The target was a peptide ABC transporter substrate-binding protein from Cyanobacteriota, possibly a single domain of it.

Target sequence: MLMPKNFLANPPATDTATATVPVAEPPPPDREPVKILLIGSPKAVRSIIHILYCLGFASVSEWSPLQPAQKPGEVMSLLMRYLRL

Starting nanobody (VHH), numbered sequentially along the chain: QVQLQESGGGLEQAGDSLRLSCAASGLTDGDDDMGWFRQAPGKEREFVAYIDDDGSFIYYTNSVKGRFTISRDNAKNTVYLQMNSLKPEDTAVYYCARLVDTGDETHVTFTTYWGQGTQVTVSS

This is the structural model for those sequences.
């Protein structure tokens, strides 16, 4: 993961978190890529991203910017994970 | 700018109930997603419950499902955590958190504001 983790947070810690367009990185030699895709209304997708952050699964910046999905009114966001198998 | 004050903590017996409140001040322009977290001595802060800005989406960590209920009164800028069937493992400092949206239509970002915490102690 080459993108810095920056969250904007008020006391006690301040992180700047801005989701950027992911730059494709070559996978580490001993890992397989896994794509995690969220699809739903903008409010639902945002809520799930918040929950996964609260659970410590992923920072907000690891999710791709929201893009329109196939169904009108829905958006999608992508998270890449690389698993050692 | 945003200040959060938890209240309602105390010493309880196992099986008792307790209600925590989180009142917000300094807010300007609407409601935000809110959460409760807790931190037991020597452990990392862990997630407990989440409620979105209008209360339509709620999520609990597994260990509190069916016992704890998060709710909000947006007219009072207050979020509640009703804690029933308390167990000794619920002993912790409870923090409320406010997730203030700093993003836009395509970027999900937020700033988290934390309260000072309120102690809940549950004896067996």
């Amino acid at each position: 993961m080459l993108m810095p983790k920056n969250f904007l947070a008020n006391p006690p810690a301040t992180d700047t978190a801005t989701a950027t367009v992911p730059v494709a990185e070559p996978p580490p030699p001993d890992r397989e890529p896994v794509k995690i895709l969220l699809i739903g209304s903008p409010k639902a997708v945002r809520s799930i991203i918040h929950i996964l952050y609260c659970l410590g699964f992923a920072s907000v910046s690891e999710w791709s910017p929201l893009q329109p999905a196939q169904k009108p009114g829905e958006v999608m966001s992508l998270l890449m994970r690389y698993l050692r198998l | 700018q945003v200040q959060l004050q938890e209240s309602g903590g105390g010493l309880e017996q196992a099986g008792d109930s307790l209600r925590l409140s989180c009142a917000a001040s300094g807010l300007t322009d609407g409601d935000d997603d809110m959460g409760w977290f807790r931190q037991a001595p020597g452990k990392e802060r862990e997630f407990v419950a989440y409620i979105d800005d209008d209360g339509s989406f709620i999520y609990y960590t597994n260990s509190v499902k069916g016992r704890f209920t998060i709710s909000r009164d947006n007219a009072k800028n207050t979020v509640y955590l009703q804690m029933n069937s308390l167990k000794p493992e619920d002993t912790a400092v409870y923090y409320c958190a406010r997730l203030v949206d700093t993003g836009d239509e395509t970027h999900v970002t937020f700033t988290t504001y934390w309260g000072q915490g309120t102690q809940v102690t549950v004896s067996s």

All structures and effects on binding described here were computed rather than measured.

## Design 1: F57Y, L99P

Computed binding went down with F57Y and L99P, and the starting nanobody remained the parent. In that parent, F57 of CDR2 lay against target S47 and I51, and L99 of CDR3 against target H50. The variant could not be placed reliably. Proline may have distorted the base of CDR3, but the swaps were not tested separately.

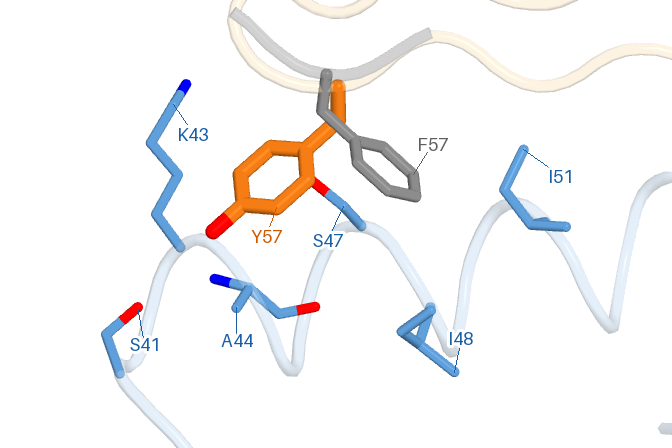
F57Y laid onto the parent's pose near target S47 and I51, with the old side chain gray, the new one orange and target residues blue. Each close-up shows one of several predicted models, with close polar atoms joined by dashes; a bond that most other predictions lack is treated as absent in the text.

## Design 2: L99I, T109M, F110H

These CDR3 swaps were predicted to be tolerated, but were not kept. I99 only grazed target H50, while M109, like the threonine, stayed peripheral. H110 preserved the phenylalanine's packing on target Y53 and V60 but not H50. The pose moved, and binder D33 and Y50 lost their hydrogen bonds to target H50, perhaps offset by new packing from binder Y59 and D101.

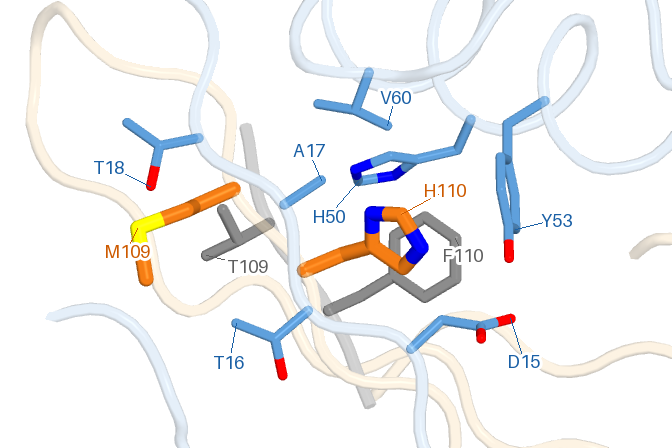
F110H and T109M with target H50, Y53, V60 and D15 to T18.

## Design 3: Y50A, V108Y

Y50A with V108Y was predicted to be severely damaging and was discarded. In the parent, Y50 of CDR2 hydrogen-bonded to target H50 and packed against it and I51, while V108 of CDR3 met target I49, V60 and L66. No dependable pose emerged. Alanine probably left a gap, and tyrosine may have crowded the valine's site.

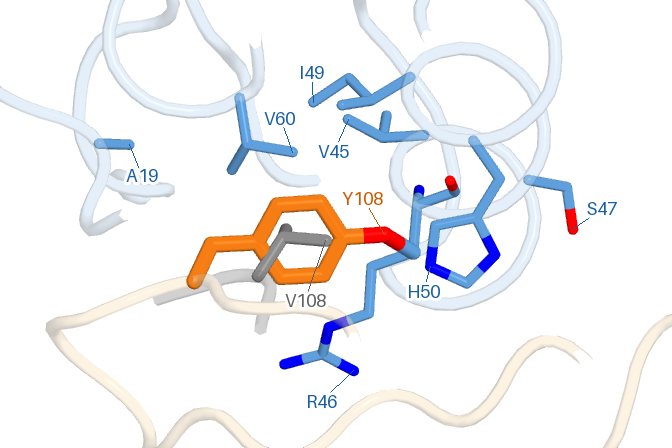
V108Y among target R46, I49, H50 and V60.

## Design 4: L99A, V108D

Computed binding fell steeply with L99A and V108D, leaving the parent unchanged. The complex could not be modelled with confidence. Alanine shortened the side chain that had reached target H50, and aspartate put a charge where valine had met target I49, V60 and L66, a likely desolvation cost.

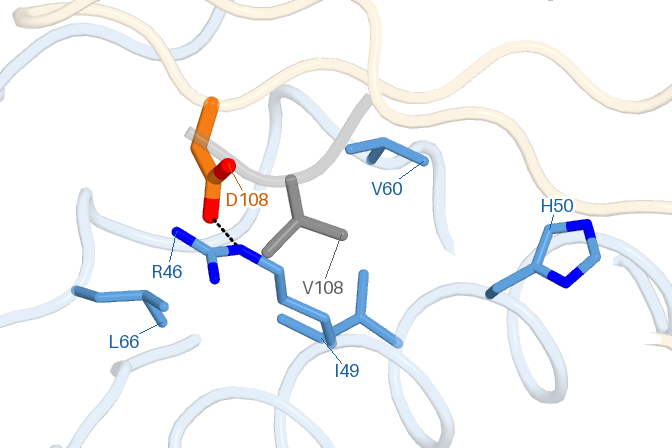
V108D near target R46, I49, V60 and L66.

## Design 5: Y50L, L99F

With Y50L and L99F, computed binding went up, and this design became the parent. L50 gave up the tyrosine's hydrogen bond to target H50 but packed on target H50, I51 and C54. F99 retained H50 and also reached C54. The pose shifted, and binder V108 left target L66. Fuller nonpolar coverage of the target helix plausibly outweighed these losses, though neither swap could be credited alone.

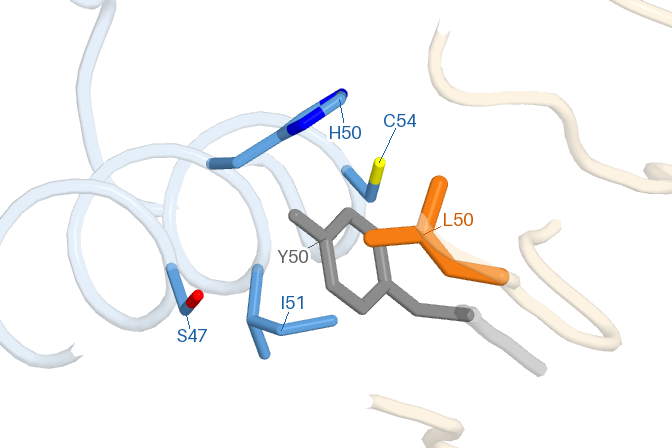
Y50L with target S47, H50, I51 and C54.

## Design 6: D31N, D33F

The CDR1 swaps D31N and D33F were predicted to be advantageous and were carried forward. Position 31 made no stable contact as either residue. D33 had hydrogen-bonded to and packed on target H50, whereas F33 lay across both S47 and H50. In the adjusted pose, binder F47 gained target I51 and binder F99 gained target Y53, while binder V108 lost target V60. The ring's broader surface was the likelier contributor.

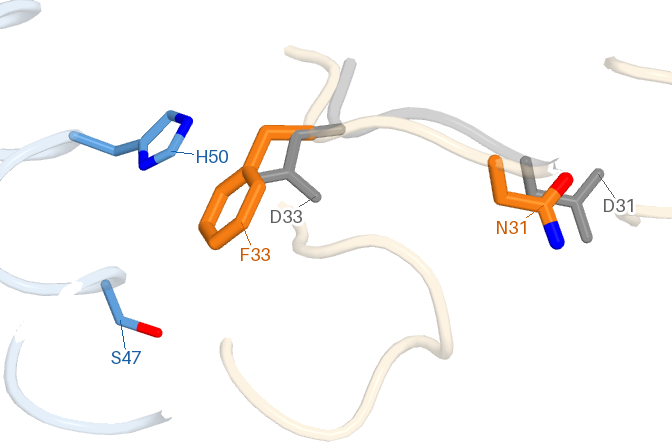
D33F and D31N with target S47 and H50.

## Design 7: D52E, Y59K, T109V

Computed binding dropped sharply with D52E, Y59K and T109V, so none was kept. In CDR2, E52 exchanged a salt bridge to target K43 for a hydrogen bond to S47, and K59 lost the tyrosine's packing on target I51. Position 109 still only brushed target V60. Binder F110 also left target Y53. The lost packing may have outweighed gains elsewhere, including a salt bridge from binder D101 to target R46.

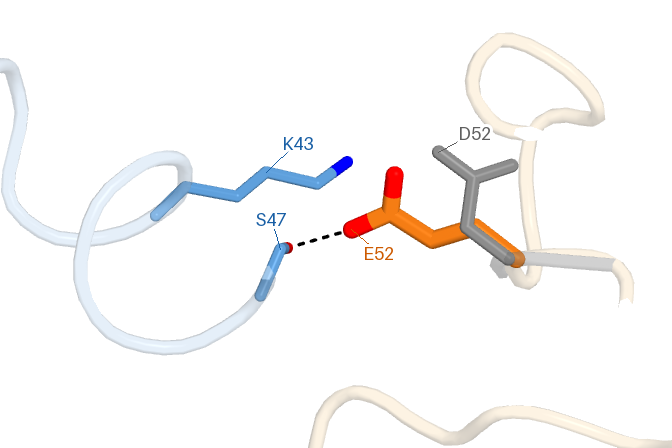
D52E near target K43 and S47, with the parent laid onto the new pose.

## Design 8: F57I, T106F

F57I and T106F left computed binding about level and were not adopted. I57 still touched target S47 but no longer I51. Position 106 of CDR3 kept its hydrogen bond to target L66, which joined the two backbones and so needed no particular side chain. Binder D53 lost its salt bridge to target K43, while binder Y59 gained target L55.

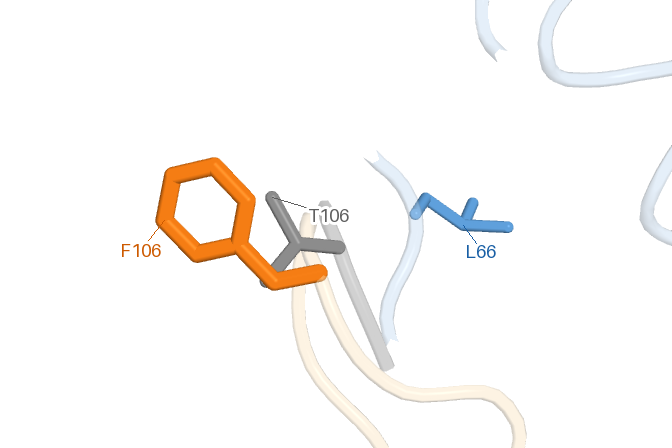
T106F beside target L66, with the parent laid onto the new pose.

## Design 9: D53A, F99P

D53A with F99P was predicted to be highly damaging, and the parent stood. Binder D53 had paired with target K43, and binder F99 had covered target H50, Y53 and C54. As in design 1, a variant with proline at 99 had no reliable pose, suggesting that this position needed a large side chain or an unconstrained backbone.

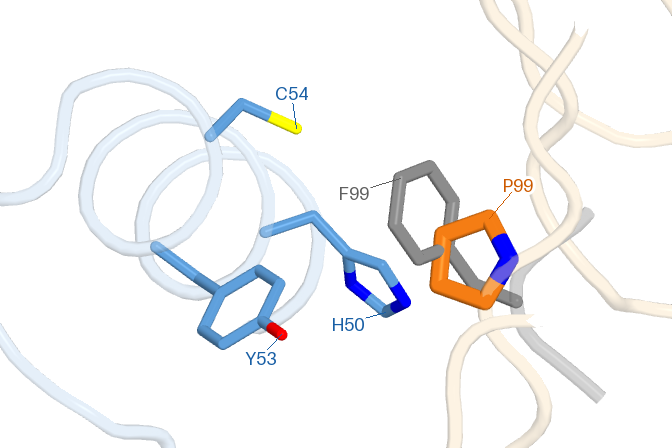
F99P laid onto the parent's pose near target H50, Y53 and C54.

## Design 10: L50P, D53E

Computed binding went far down with L50P and D53E, which were rejected. No credible pose was obtained. Glutamate preserved the charge that had faced target K43, so suspicion fell more on proline, which removed leucine's reach to target H50, I51 and C54 and may have disrupted the binder's strand.

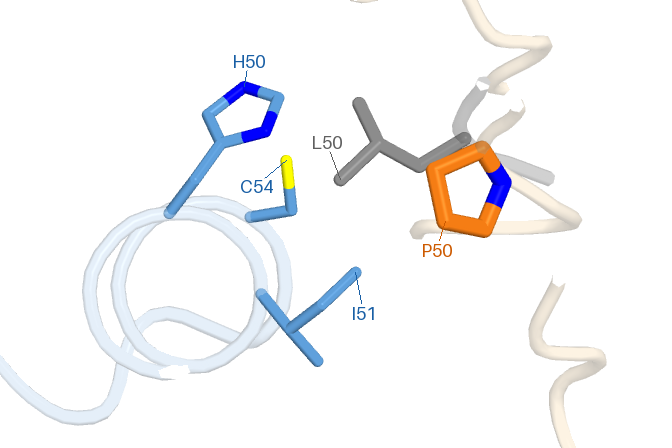
L50P with target H50, I51 and C54.

## Design 11: F33Q, T106Y

F33Q and T106Y were predicted to be damaging and were dropped. Q33 hydrogen-bonded to and packed on target H50 but lost the ring's contact with S47. Y106 kept the backbone bond to target L66. The contacts that binder F47 and F99 had gained in design 6 disappeared, hinting that F33 helped seat its neighbours.

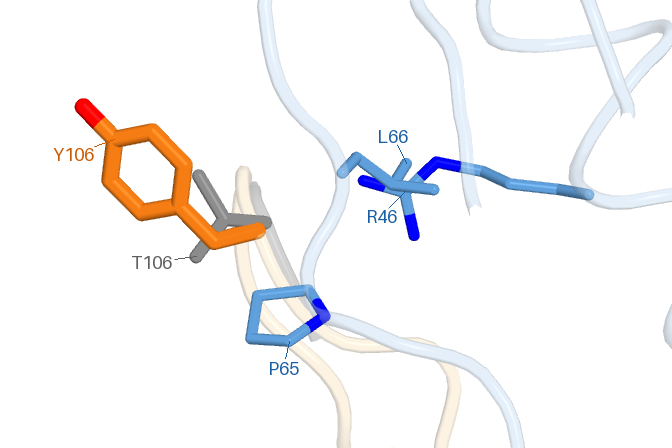
T106Y near target R46, P65 and L66.

## Design 12: L50I, Y59D, D104Y

A large fall in computed binding followed L50I, Y59D and D104Y, and the parent was retained. L50 and Y59 had both packed on target I51, and D104 of CDR3 had made a backbone hydrogen bond with target R46. Without a trustworthy pose the cause was unresolved, although a charge had again replaced the ring at 59.

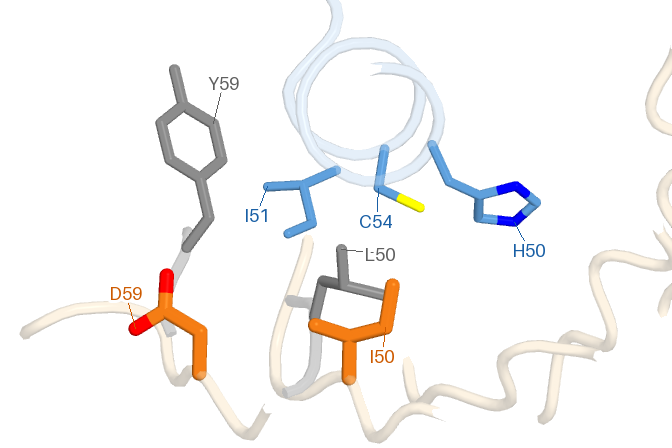
L50I and Y59D with target H50, I51 and C54.

## Design 13: F33T, S56A, F110I

This set was predicted to be strongly damaging and was not kept. T33 made only glancing contact where phenylalanine had covered target S47 and H50, and A56 in CDR2 lost serine's hydrogen bond to target K43. I110 still packed on target H50, Y53 and V60 and added a backbone bond to A17. The pose slid, separating binder F47 from target I51 and C54, so weakened central packing was a plausible cause.

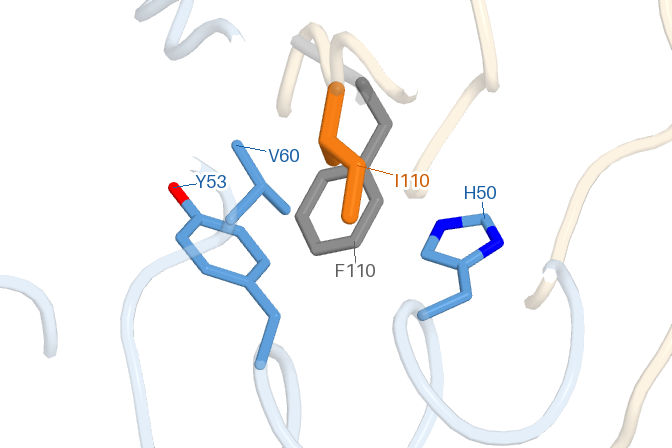
F110I with target H50, Y53 and V60, with the parent laid onto the new pose.

## Design 14: G30S, D52N, T109D

Computed binding rose with G30S, D52N and T109D, giving a new parent. Position 30 of CDR1 remained without steady contact, and D109, like threonine, only skimmed target V60. N52 lost the salt bridge to target K43, as did binder D53, and binder H107 left target P65. Binder V108 regained target V60, but the contacts did not readily explain the improvement.

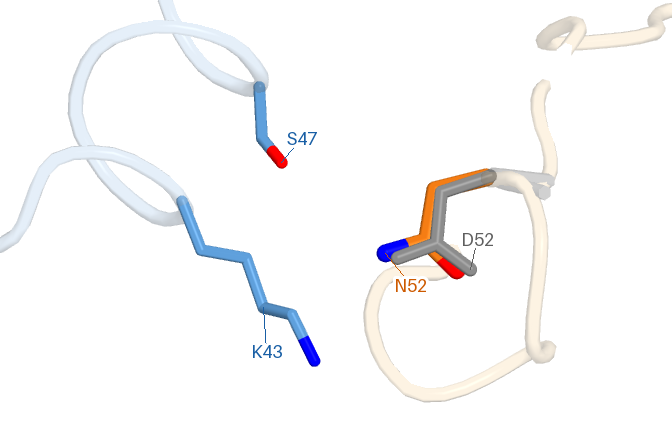
D52N near target K43 and S47.

## Design 15: E105R, V108A

The CDR3 swaps E105R and V108A lowered computed binding and were set aside. R105 lost the backbone hydrogen bond with target R46, as did binder D104 when the pose moved. A108 touched only target I49, where valine had also reached R46 and V60. Repulsion between the arginines and an underfilled site at 108 were both possible causes.

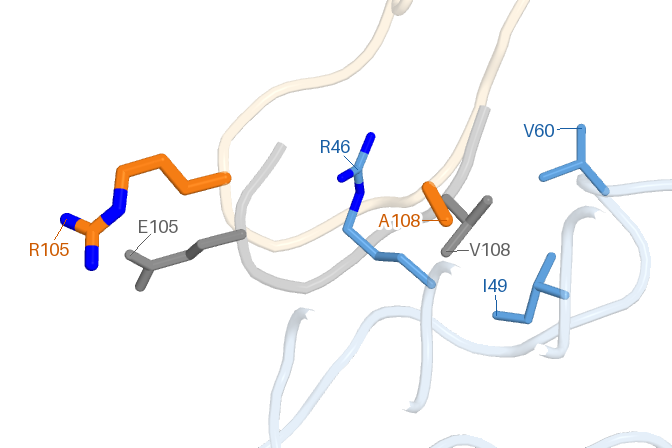
V108A and E105R near target R46, I49 and V60, with the parent laid onto the new pose.

## Design 16: H107S, T112V

H107S and T112V, both in CDR3, were predicted to be tolerated but did not displace the parent. S107 made a backbone hydrogen bond with target R46, which histidine had only brushed, and V112 packed on target Y53 more fully than threonine. Binder D104 and V108 lost their contacts with R46, so gains and losses may have cancelled.

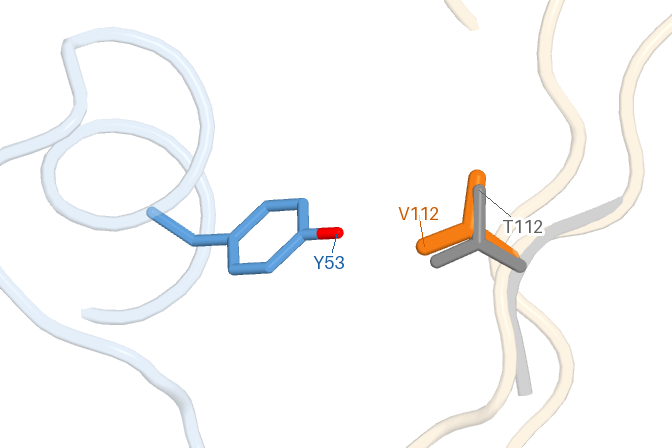
T112V beside target Y53, with the parent laid onto the new pose.

## Design 17: F33N, T102I, H107T

Computed binding declined with F33N, T102I and H107T, and the parent stayed. Position 102 of CDR3 had no lasting contact before or after, and T107 gained a backbone bond with target R46. N33 hydrogen-bonded to target H50 but lost S47, and binder F99 again left target Y53. As in design 11, a hydrogen bond seemed a poor substitute for the ring.

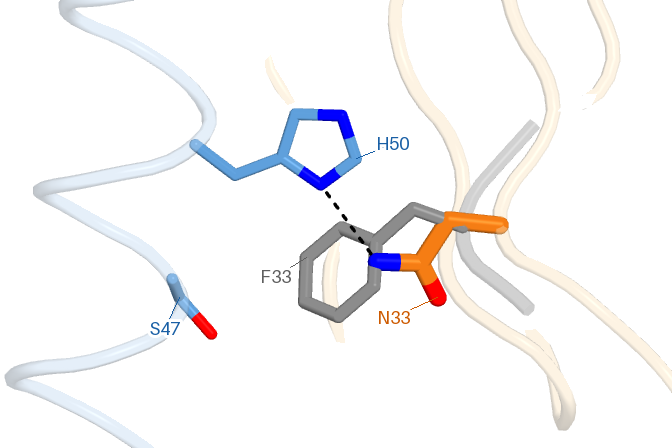
F33N with target S47 and H50.

## Design 18: F33L, N52G, Y59Q

These swaps were predicted to be very damaging and were rejected. They removed the rings that had covered target S47, H50 and I51, along with an asparagine lightly touching target K43. No pose could be assigned with confidence. Losing both rings may have been decisive, though glycine could also have loosened CDR2.

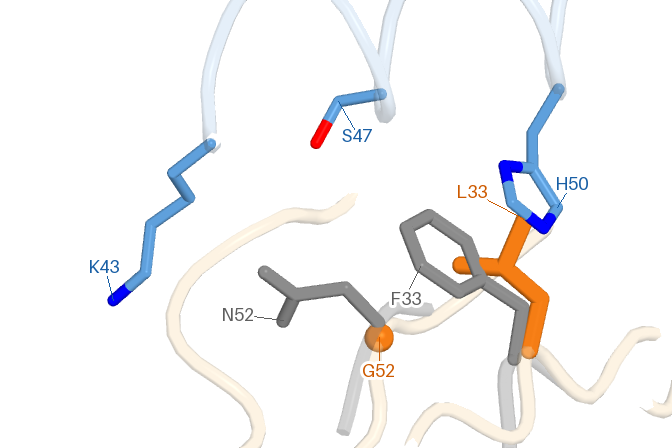
F33L and N52G laid onto the parent's pose near target K43, S47 and H50.

## Design 19: D29F, T112V

Computed binding was essentially unchanged by D29F and T112V, which were not retained. Position 29 of CDR1 made no steady contact either way. V112 again packed on target Y53, and binder V108 gained target L66, while binder F47 lost target I51. As in design 16, the added contact at 112 came with no net predicted benefit.

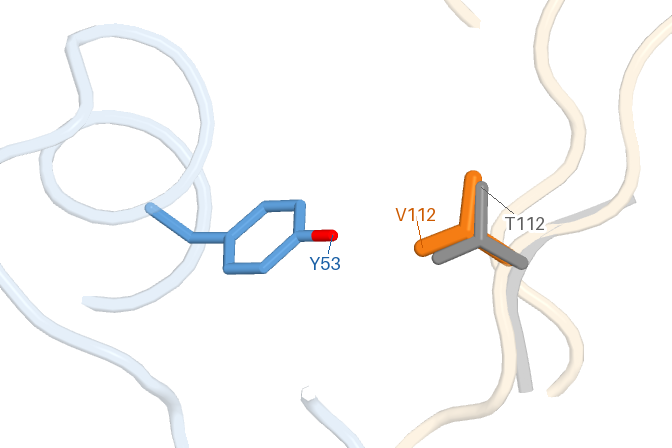
T112V next to target Y53, with the parent laid onto the new pose.

## Overall outcome

Design 14 was the best, carrying G30S, D31N, D33F, Y50L, D52N, L99F and T109D. Its computed binding was far above that of the starting nanobody, and its interface was modelled with moderate confidence.

Final sequence: QVQLQESGGGLEQAGDSLRLSCAASGLTDSNDFMGWFRQAPGKEREFVALINDDGSFIYYTNSVKGRFTISRDNAKNTVYLQMNSLKPEDTAVYYCARFVDTGDETHVDFTTYWGQGTQVTVSS

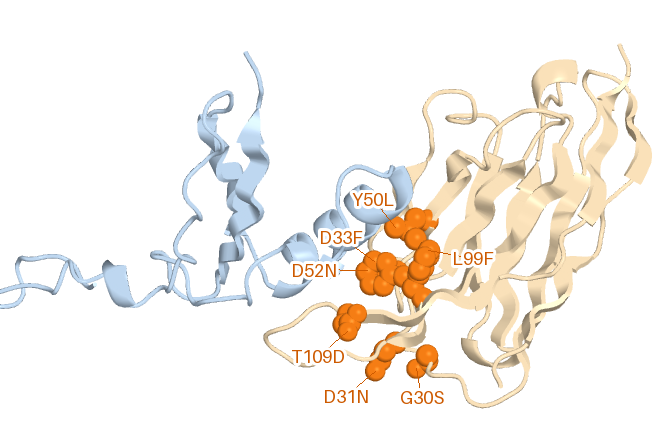
The final complex, with the target pale blue, the binder pale orange and side chains differing from the start as orange spheres.

The predictions favored broad nonpolar coverage of the target's helical face at S47, H50, I51, Y53, C54 and L55. Binder F33, L50 and F99 formed the centre, supported by framework F37 and F47 and by F57 and Y59. In CDR3, they favored a medium-sized hydrophobic residue at 108, against target I49 and V60, and a bulky one at 110, where a design with histidine also held level.

Polar contacts lined the edges. Binder D54 paired with target K43, D104 and E105 made backbone hydrogen bonds with target R46, and the backbone of 106 bonded to target L66 with each side chain tried. Salt bridges from binder positions 52 and 53 appeared dispensable.

The predictions disfavored designs with proline or alanine at binder positions 50 or 99, any tested replacement of F33 or Y59, or tyrosine, aspartate or alanine at 108. Because swaps always came in groups, these preferences remained inferences.